# A nanobody interface on cytotoxic T-lymphocyte protein 4

The binder covers a patch of cytotoxic T-lymphocyte protein 4 from Pipridae (manakins) where strands rich in charged residues adjoin a hydrophobic stretch of methionine, tyrosine and proline. All structures and binding changes described here come from computation, not from laboratory measurement.

Target sequence: MLSILVTMGFLCTATASAEVMEVTQPAMVLANRQGVASLVCTYKHIGNAKEIRVTLLKQTGDGFTEICAATYTSELKTFRVEAVMQCHISPGRNNVTLTLAGLQASDTGLYVCKMERMYPPPYFTNMGNGTHLYVIDKEKTMSYYWSLCENAF

Starting nanobody: QVQLQESGGGLVQAGGSLRLSCAASGRTGNLIYMGWFRQAPGKEREFVATVSRRLGSIVYADFVKGRFTLSRDNAKNMVYLQMNSLKPEDTAVYYCGALQYETYYGTYRVEEYWGQGTQVTVSS

Predicted structure:
């Protein structure tokens, strides 16, 4: 409730400002044969932020599921790391690279990068337009070959 | 949830001093920062001074640097604002504010918490 009010209040005050935070991410990423994909989230206009949080969200139905997240300092030290899968977060200058591993075909979907300025005030946040992540289904092909082997005898 | 309780406001002559205190209670383990904001009649709430929980770094608004000093006691989840050389323009309700990371039904959210405010009145 208060997060919505703060966001709306910030957007109202930002209409007089040219410095609304922007977040960009690639339109598409293909996982490699080892089930690994990297996604770079780039941002502008975060000001003098000393603590920044990145969160990778996956679209699920009408909402989002948090895949991984970390907070990092202006010296690029990470903390408060959370992940539901193998995810390495590597912050850089005005960007952050998220590397997902152990990907399976069911992980195909739309992934959105959310950036938050945590400290100092004011708090503000924005999201990228999303990245379509594609992971090829290798298991279905293997199952078919096993079936052929069983029938060969 | 975090509860914030301010104290120390009052009426003071121009040039005088006041010390504000804020205690945080409840589930405070995920605090990002605590500090002070103020709201004068007919104006929007404005930042005064904050301290990062993790970094210990203190940031002051430009208008108060040199006259106000923020300090903290992390063990007690307290922040203090020593206000010196007060001016009539400092007249406002002073709010303790905090930002905390919250998990709600498997969803991460950042929540703002506010005290009820304490009146500071500086007479000329």
């Amino acid at each position: 409730m208060l997060s919505i009010l703060v966001t709306m209040g910030f957007l109202c005050t930002a209409t007089a400002s040219a410095e609304v935070m922007e977040v960009t991410q690639p339109a598409m990423v293909l996982a490699n044969r080892q089930g690994v994909a990297s996604l770079v989230c780039t941002y502008k206009h975060i000001g003098n932020a000393k603590e920044i949080r990145v969160t990778l969200l996956k679209q699920t139905g009408d909402g989002f599921t948090e895949i991984c997240a970390a907070t990092y300092t202006s010296e690029l030290k990470t903390f408060r790391v959370e992940a539901v899968m193998q995810c390495h977060i590597s912050p850089g200058r005005n960007n952050v690279t998220l590397t997902l591993a152990g990907l399976q075909a069911s992980d195909t979907g739309l992934y959105v990068c959310k950036m938050e300025r945590m400290y100092p005030p004011p708090y503000f946040t924005n999201m990228g337009n999303g990245t379509h992540l594609y992971v090829i289904d290798k298991e279905k092909t293997m199952s078919y070959y096993w079936s052929l082997c069983e029938n060969a005898f | 949830q975090v509860q914030l309780q301010e104290s120390g406001g009052g009426l003071v002559q121009a040039g005088g001093s006041l010390r504000l205190s804020c205690a945080a209670s409840g589930r405070t383990g995920n605090l990002i920062y605590m500090g002070w904001f103020r709201q004068a009649p007919g104006k929007e709430r404005e930042f005064v001074a904050t301290v990062s929980r993790r970094l210990g770094s203190i940031v002051y608004a430009d208008f108060v640097k040199g006259r106000f000093t923020l300090s903290r006691d992390n063990a007690k989840n307290m922040v203090y604002l020593q206000m010196n050389s007060l001016k009539p323009e400092d007249t406002a309700v002073y709010y303790c504010g905090a930002l905390q990371y919250e998990t709600y039904y498997g969803t991460y959210r950042v929540e703002e918490y506010w005290g009820q405010g304490t009146q500071v009145t500086v007479s000329s």

Residues are numbered sequentially along each chain, not by an antibody scheme. Each step mutates the reference, the best design so far, and is compared with it.

## CDR1 and the interface margins

Step 1 makes Y33W in CDR1, where Tyr33 lies against target Tyr119 and Pro121. With this mutation, the binder is predicted to bind more tightly. Trp33 keeps both contacts and adds a hydrogen bond to the backbone of target Met118, a plausible source of the gain. This variant becomes the reference.

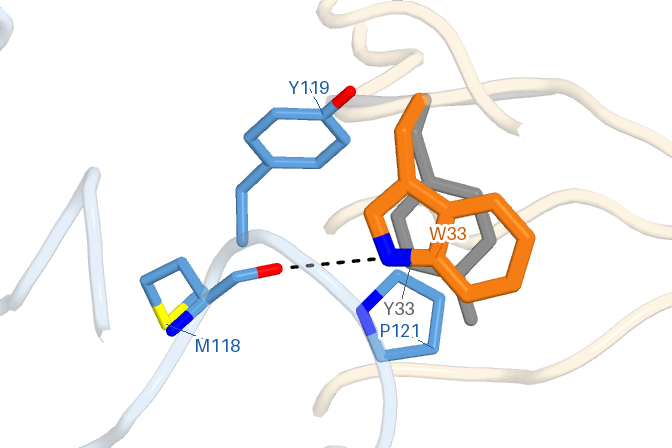
Y33W beside target Met118, Tyr119 and Pro121, with the old side chain gray, the new one orange and target residues blue. These views use one predicted model apiece and draw its polar contacts as dashes; the text counts only contacts that most of the models share.

Step 2 makes T103Y at a CDR3 position with no lasting target contact. The mutation is predicted to be neutral for binding, and the reference stands. Tyr103 only grazes target Arg80 and Glu82, apparently too lightly to matter.

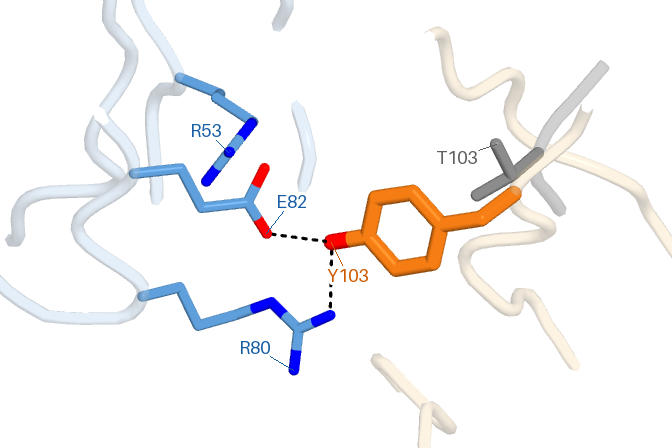
T103Y with target Arg53, Arg80 and Glu82.

Step 3 combines W33Y, V59E and E112W. Binder Trp33 holds the contacts just described, Val59 in CDR2 rests on target Lys50, Tyr119 and Pro120, and Glu112 in CDR3 meets target Phe10. The computed effect is strongly detrimental, and the variant is dropped. No reliable complex emerges to show why, but losing the indole hydrogen bond and placing a charge against nonpolar rings could both contribute.

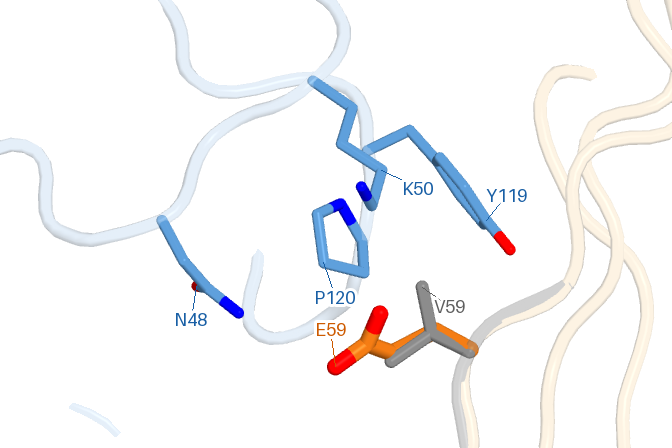
V59E laid onto the earlier pose, near target Lys50, Tyr119 and Pro120.

Step 4 introduces R54E, I58Y and T107P. In CDR2, Arg54 leans on target Phe79 and Ile58 brushes target Tyr119, while Thr107 in CDR3 skims target Glu66. The variant is expected to bind much as before and is not retained. Glu54 and Tyr58 keep the same contacts, and Pro107 sits more closely against Glu66 without evident benefit.

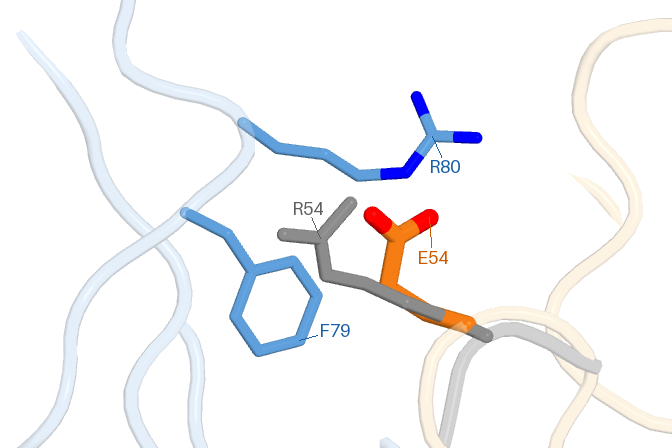
R54E beside target Phe79 and Arg80.

Step 5 makes R54V at the same Phe79 contact, with R109P and E111S at CDR3 positions lacking stable target partners. The set is predicted to be neutral, leaving the reference unchanged. Val54 still meets Phe79 and the other two remain unengaged, suggesting that this contact accepts varied side chains.

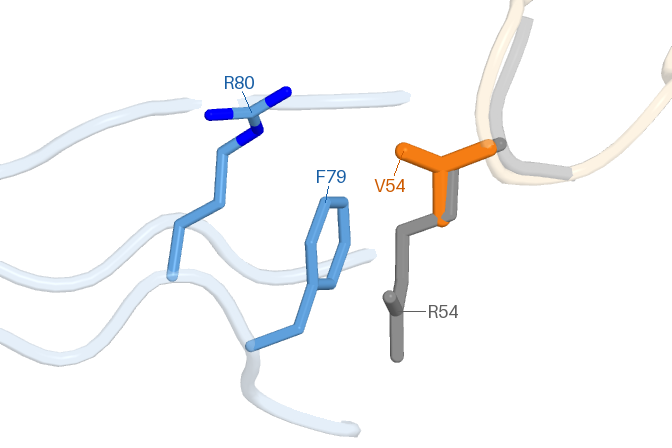
R54V beside target Phe79 and Arg80.

## CDR3 and the charged face

Step 6 combines Y101E, T103Y and Y104D. Binder Tyr101 contacts target Arg53, Arg80 and Met118 and hydrogen-bonds to Thr71, whereas binder Thr103 and Tyr104 have no consistent partner. The predicted effect is favorable, and all three mutations enter the reference. Glu101 forms a salt bridge with target Arg80, Tyr103 hydrogen-bonds to target Arg53 and Glu66 while lying against Glu66 and Glu82, and Asp104 stays free. Because T103Y alone is neutral, the tyrosine may need its altered neighbors to settle into place.

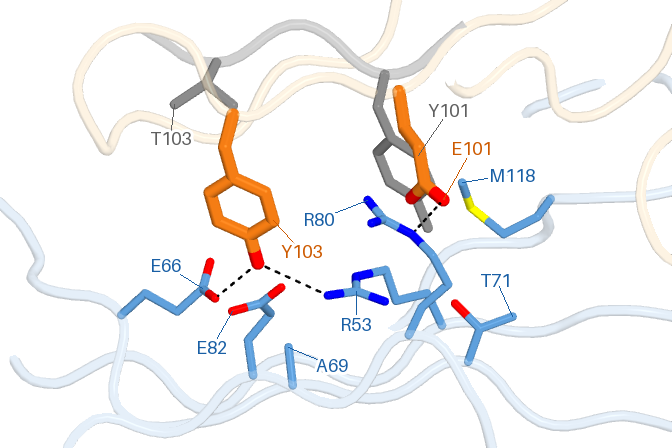
Y101E and T103Y among target Arg53, Glu66, Arg80 and Glu82.

## Around target Tyr119

Step 7 makes W33L, T50M and E112L. Binder Trp33 and Thr50 (CDR2) both contact target Tyr119 and Pro121, with hydrogen bonds to Met118 and Tyr119 respectively; binder Glu112 grazes target Tyr123. The variant is predicted to bind far more loosely and is discarded. It has no dependable docked structure, perhaps because leucine and methionine cannot replace the side-chain hydrogen bonds.

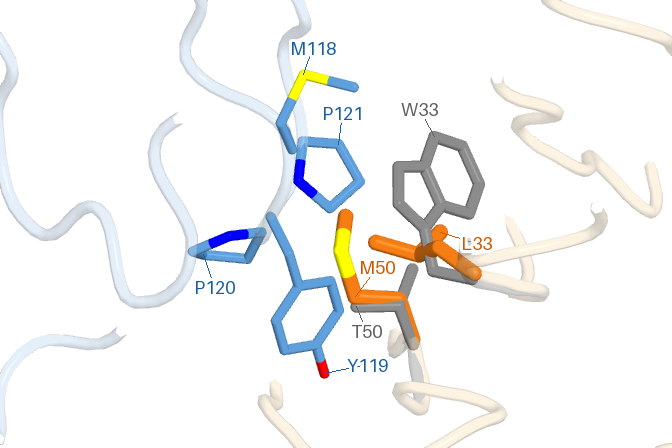
T50M and W33L laid onto the earlier pose, with target Met118 through Pro121.

Step 8 introduces S52P, S57L and V110L. Both CDR2 serines make backbone hydrogen bonds with target Tyr119, and Ser52 also rests against it and bonds to target Glu51. Val110 in CDR3 contacts target Tyr123. The combination is modelled as highly detrimental and is not kept. The binding geometry is uncertain, though proline would remove both the hydroxyl and the backbone NH at position 52.

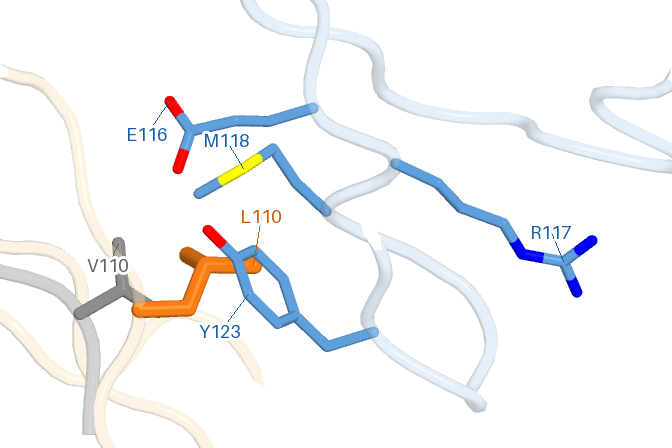
V110L laid onto the earlier pose, near target Met118 and Tyr123.

Step 9 makes S52F alone, replacing the serine that links target Glu51 and Tyr119. The effect on predicted binding is severely detrimental, so Ser52 stays. No trustworthy pose results, but a phenyl ring cannot supply the bond to Glu51 and is probably too large here.

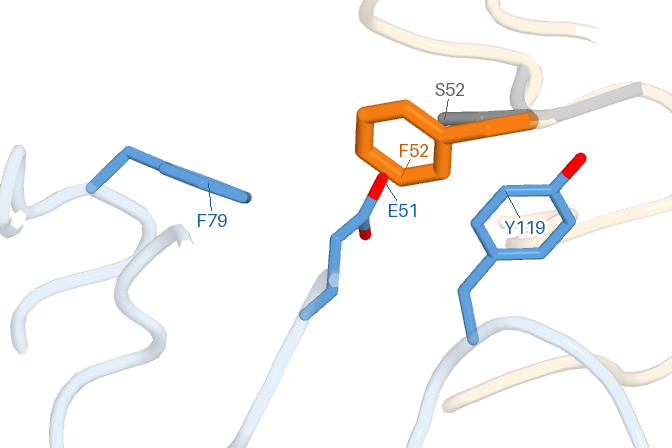
S52F laid onto the earlier pose, with target Glu51, Phe79 and Tyr119.

## Polar contacts across the loops

Step 10 combines E101D, E102G and Y103T in CDR3. Glu101 pairs with target Arg80, Glu102 has no regular partner, and Tyr103 bonds to target Arg53 and Glu66. With these mutations, the binder is expected to bind more loosely, and the reference holds. Asp101 preserves the salt bridge, but Thr103 trades the tyrosine's contacts for a hydrogen bond to Arg80, suggesting that reach matters.

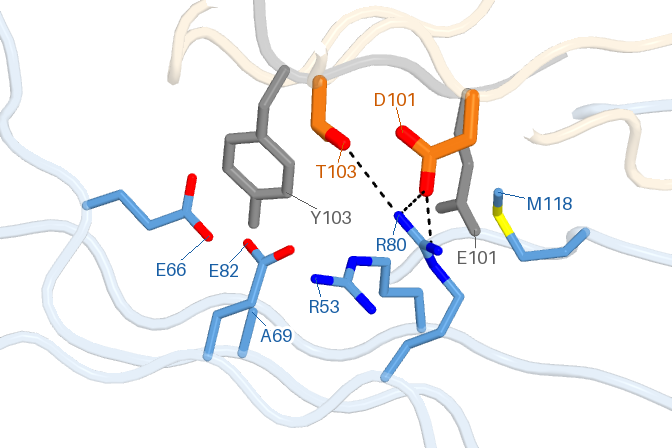
Y103T and E101D with target Arg53, Glu66, Arg80 and Glu82.

Step 11 makes T50N, L55V and S57D in CDR2. Thr50 and Ser57 hydrogen-bond to target Tyr119, and Leu55 covers target Glu51 and Thr73. The set is predicted to weaken binding and is set aside. The backbone bonds survive, but Asn50 loses threonine's other bond and its packing with Tyr119, while Val55 scarcely reaches its partners. Either loss could be responsible.

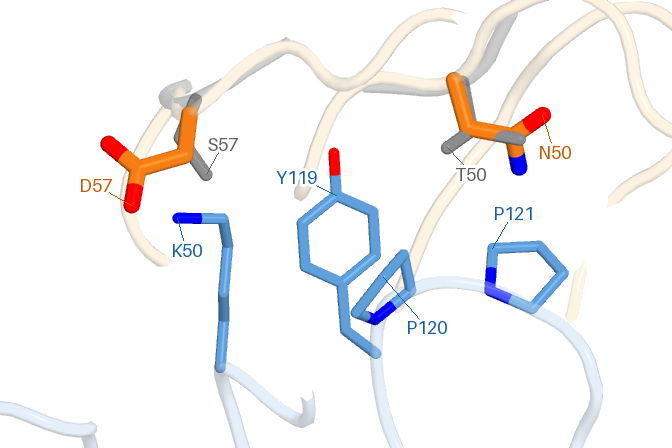
T50N and S57D near target Lys50, Tyr119 and Pro121.

Step 12 makes N30S in CDR1, where Asn30 lightly touches target Arg80. The computed effect is neutral, and Asn30 is retained. Ser30 has no persistent contact, so that touch appears dispensable.

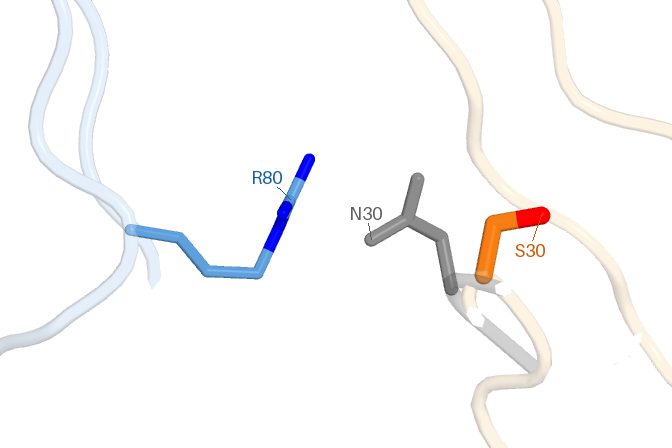
N30S with target Arg80.

Step 13 introduces R54Y, L99R and Y108N. Binder Arg54 lies on target Phe79, near the like charge of Arg80. In CDR3, Leu99 contacts target Met118 and Tyr123, and Tyr108 meets target Arg53. The variant is predicted to bind much more weakly and is rejected. Tyr54 contacts Phe79 and Arg80, Arg99 keeps only Tyr123, and Asn108 exchanges Arg53 for a backbone hydrogen bond with target Lys114. Binder Trp33 and Tyr103 also lose their hydrogen bonds, and Glu101 approaches target Glu116, so the cost probably reflects widespread disruption.

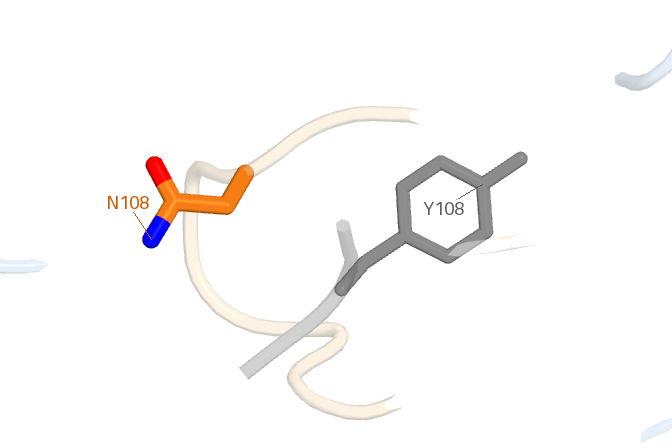
Y108N with the old binder laid onto the new pose and no target residue close enough to draw.

## Around target Met118 and Glu51

Step 14 combines I32E, E101Y and Y103F. Ile32 in CDR1 rests on target Met118, while binder Glu101 pairs with target Arg80 and Tyr103 bonds to target Arg53 and Glu66. The mutations are computed to be very harmful to binding and are not carried forward. Without a credible pose the cause is uncertain, but they would put a charge beside methionine and remove both the salt bridge and the hydroxyl at 103.

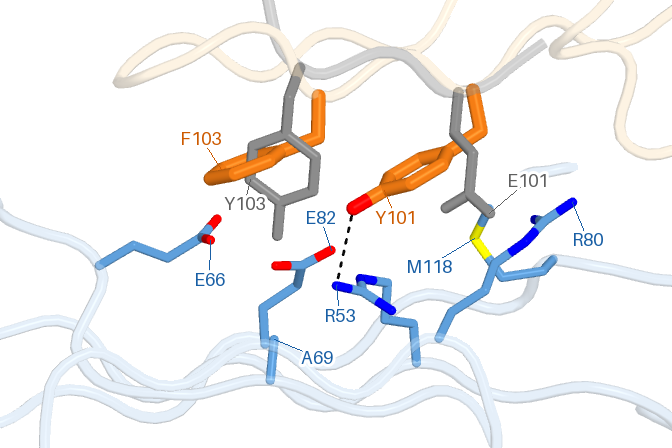
E101Y and Y103F among target Arg53, Glu66, Arg80 and Met118.

Step 15 makes G29S, I32V and L55I. Gly29 in CDR1 has no sustained contact, Ile32 touches target Met118, and Leu55 meets target Glu51 and Thr73. The predicted effect is favorable, and the variant becomes the reference. Ser29 remains free, Val32 keeps Met118, and Ile55 keeps only Glu51. Binder Arg54 gains a salt bridge to Glu51, which may explain the improvement, although no single mutation can be credited.

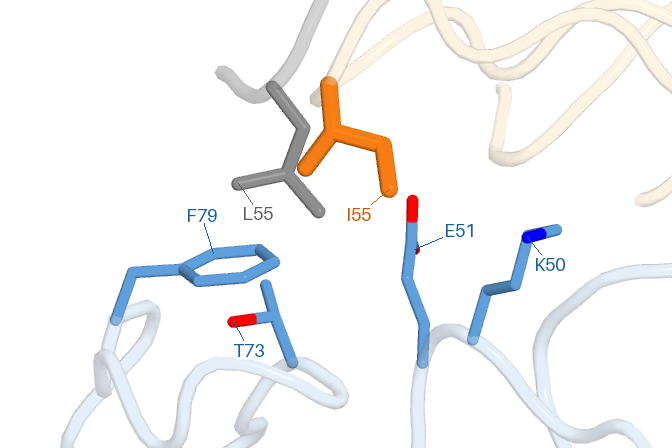
L55I beside target Lys50, Glu51, Thr73 and Phe79.

Step 16 introduces V32I, M34I and R54L. Binder Val32 contacts target Met118, Met34 in CDR1 is unengaged, and Arg54 pairs with target Glu51 while touching Phe79. The variant is expected to bind more loosely and is not adopted. Ile32 and Leu54 preserve the packing and Ile34 stays unengaged, but the Glu51 bridge disappears. Binder Leu99 and Glu101 also leave Met118, and Glu101 loses a bridge to target Arg53. Arg54 may matter more now than in steps 4 and 5, when it has no salt bridge to lose.

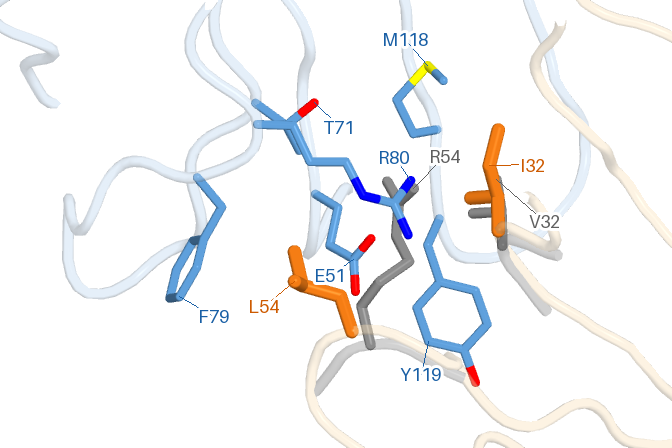
R54L and V32I with target Glu51, Phe79 and Met118.

## The whole interface

The best design is that of step 15, carrying G29S, I32V, Y33W, L55I, Y101E, T103Y and Y104D. It is predicted to bind far better than the starting nanobody, with a confidently modelled interface.

Final sequence: QVQLQESGGGLVQAGGSLRLSCAASGRTSNLVWMGWFRQAPGKEREFVATVSRRIGSIVYADFVKGRFTLSRDNAKNMVYLQMNSLKPEDTAVYYCGALQEEYDYGTYRVEEYWGQGTQVTVSS

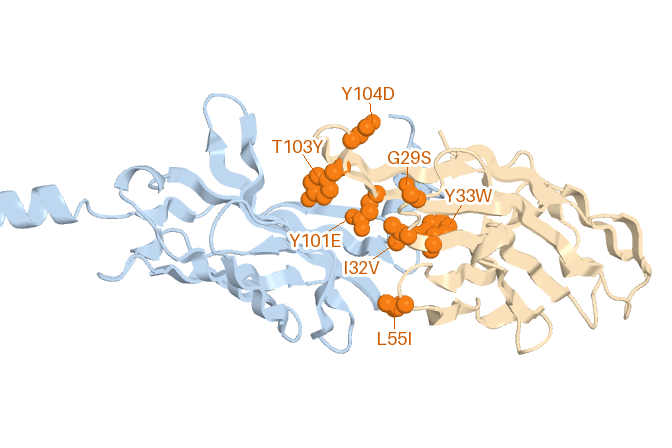
The final complex, with the target pale blue, the binder pale orange and side chains that differ from the start as orange spheres.

The predictions favor nonpolar and aromatic cover for the target's Met118 to Tyr123 stretch, supplied by binder Val32, Trp33, Val59, Leu99, Val110 and framework Phe37 and Phe47. Tryptophan at 33 is the only individually isolated gain, although its hydrogen bond is not evident in the final model. Small polar residues at binder positions 50, 52 and 57 provide hydrogen bonds to target Tyr119.

On the charged face, the models prefer complementary charges and long polar side chains: Glu101 for target Arg53 and Arg80, Arg54 for target Glu51, Tyr103 for target Arg53 and Glu66, and Tyr108 for target Arg53 and Glu116. They disfavor bulk at binder position 52. With less certainty, since these mutations come in groups, they also argue against charge at 32, 59 or 99, replacing Thr50, and shortening residue 55 or 103.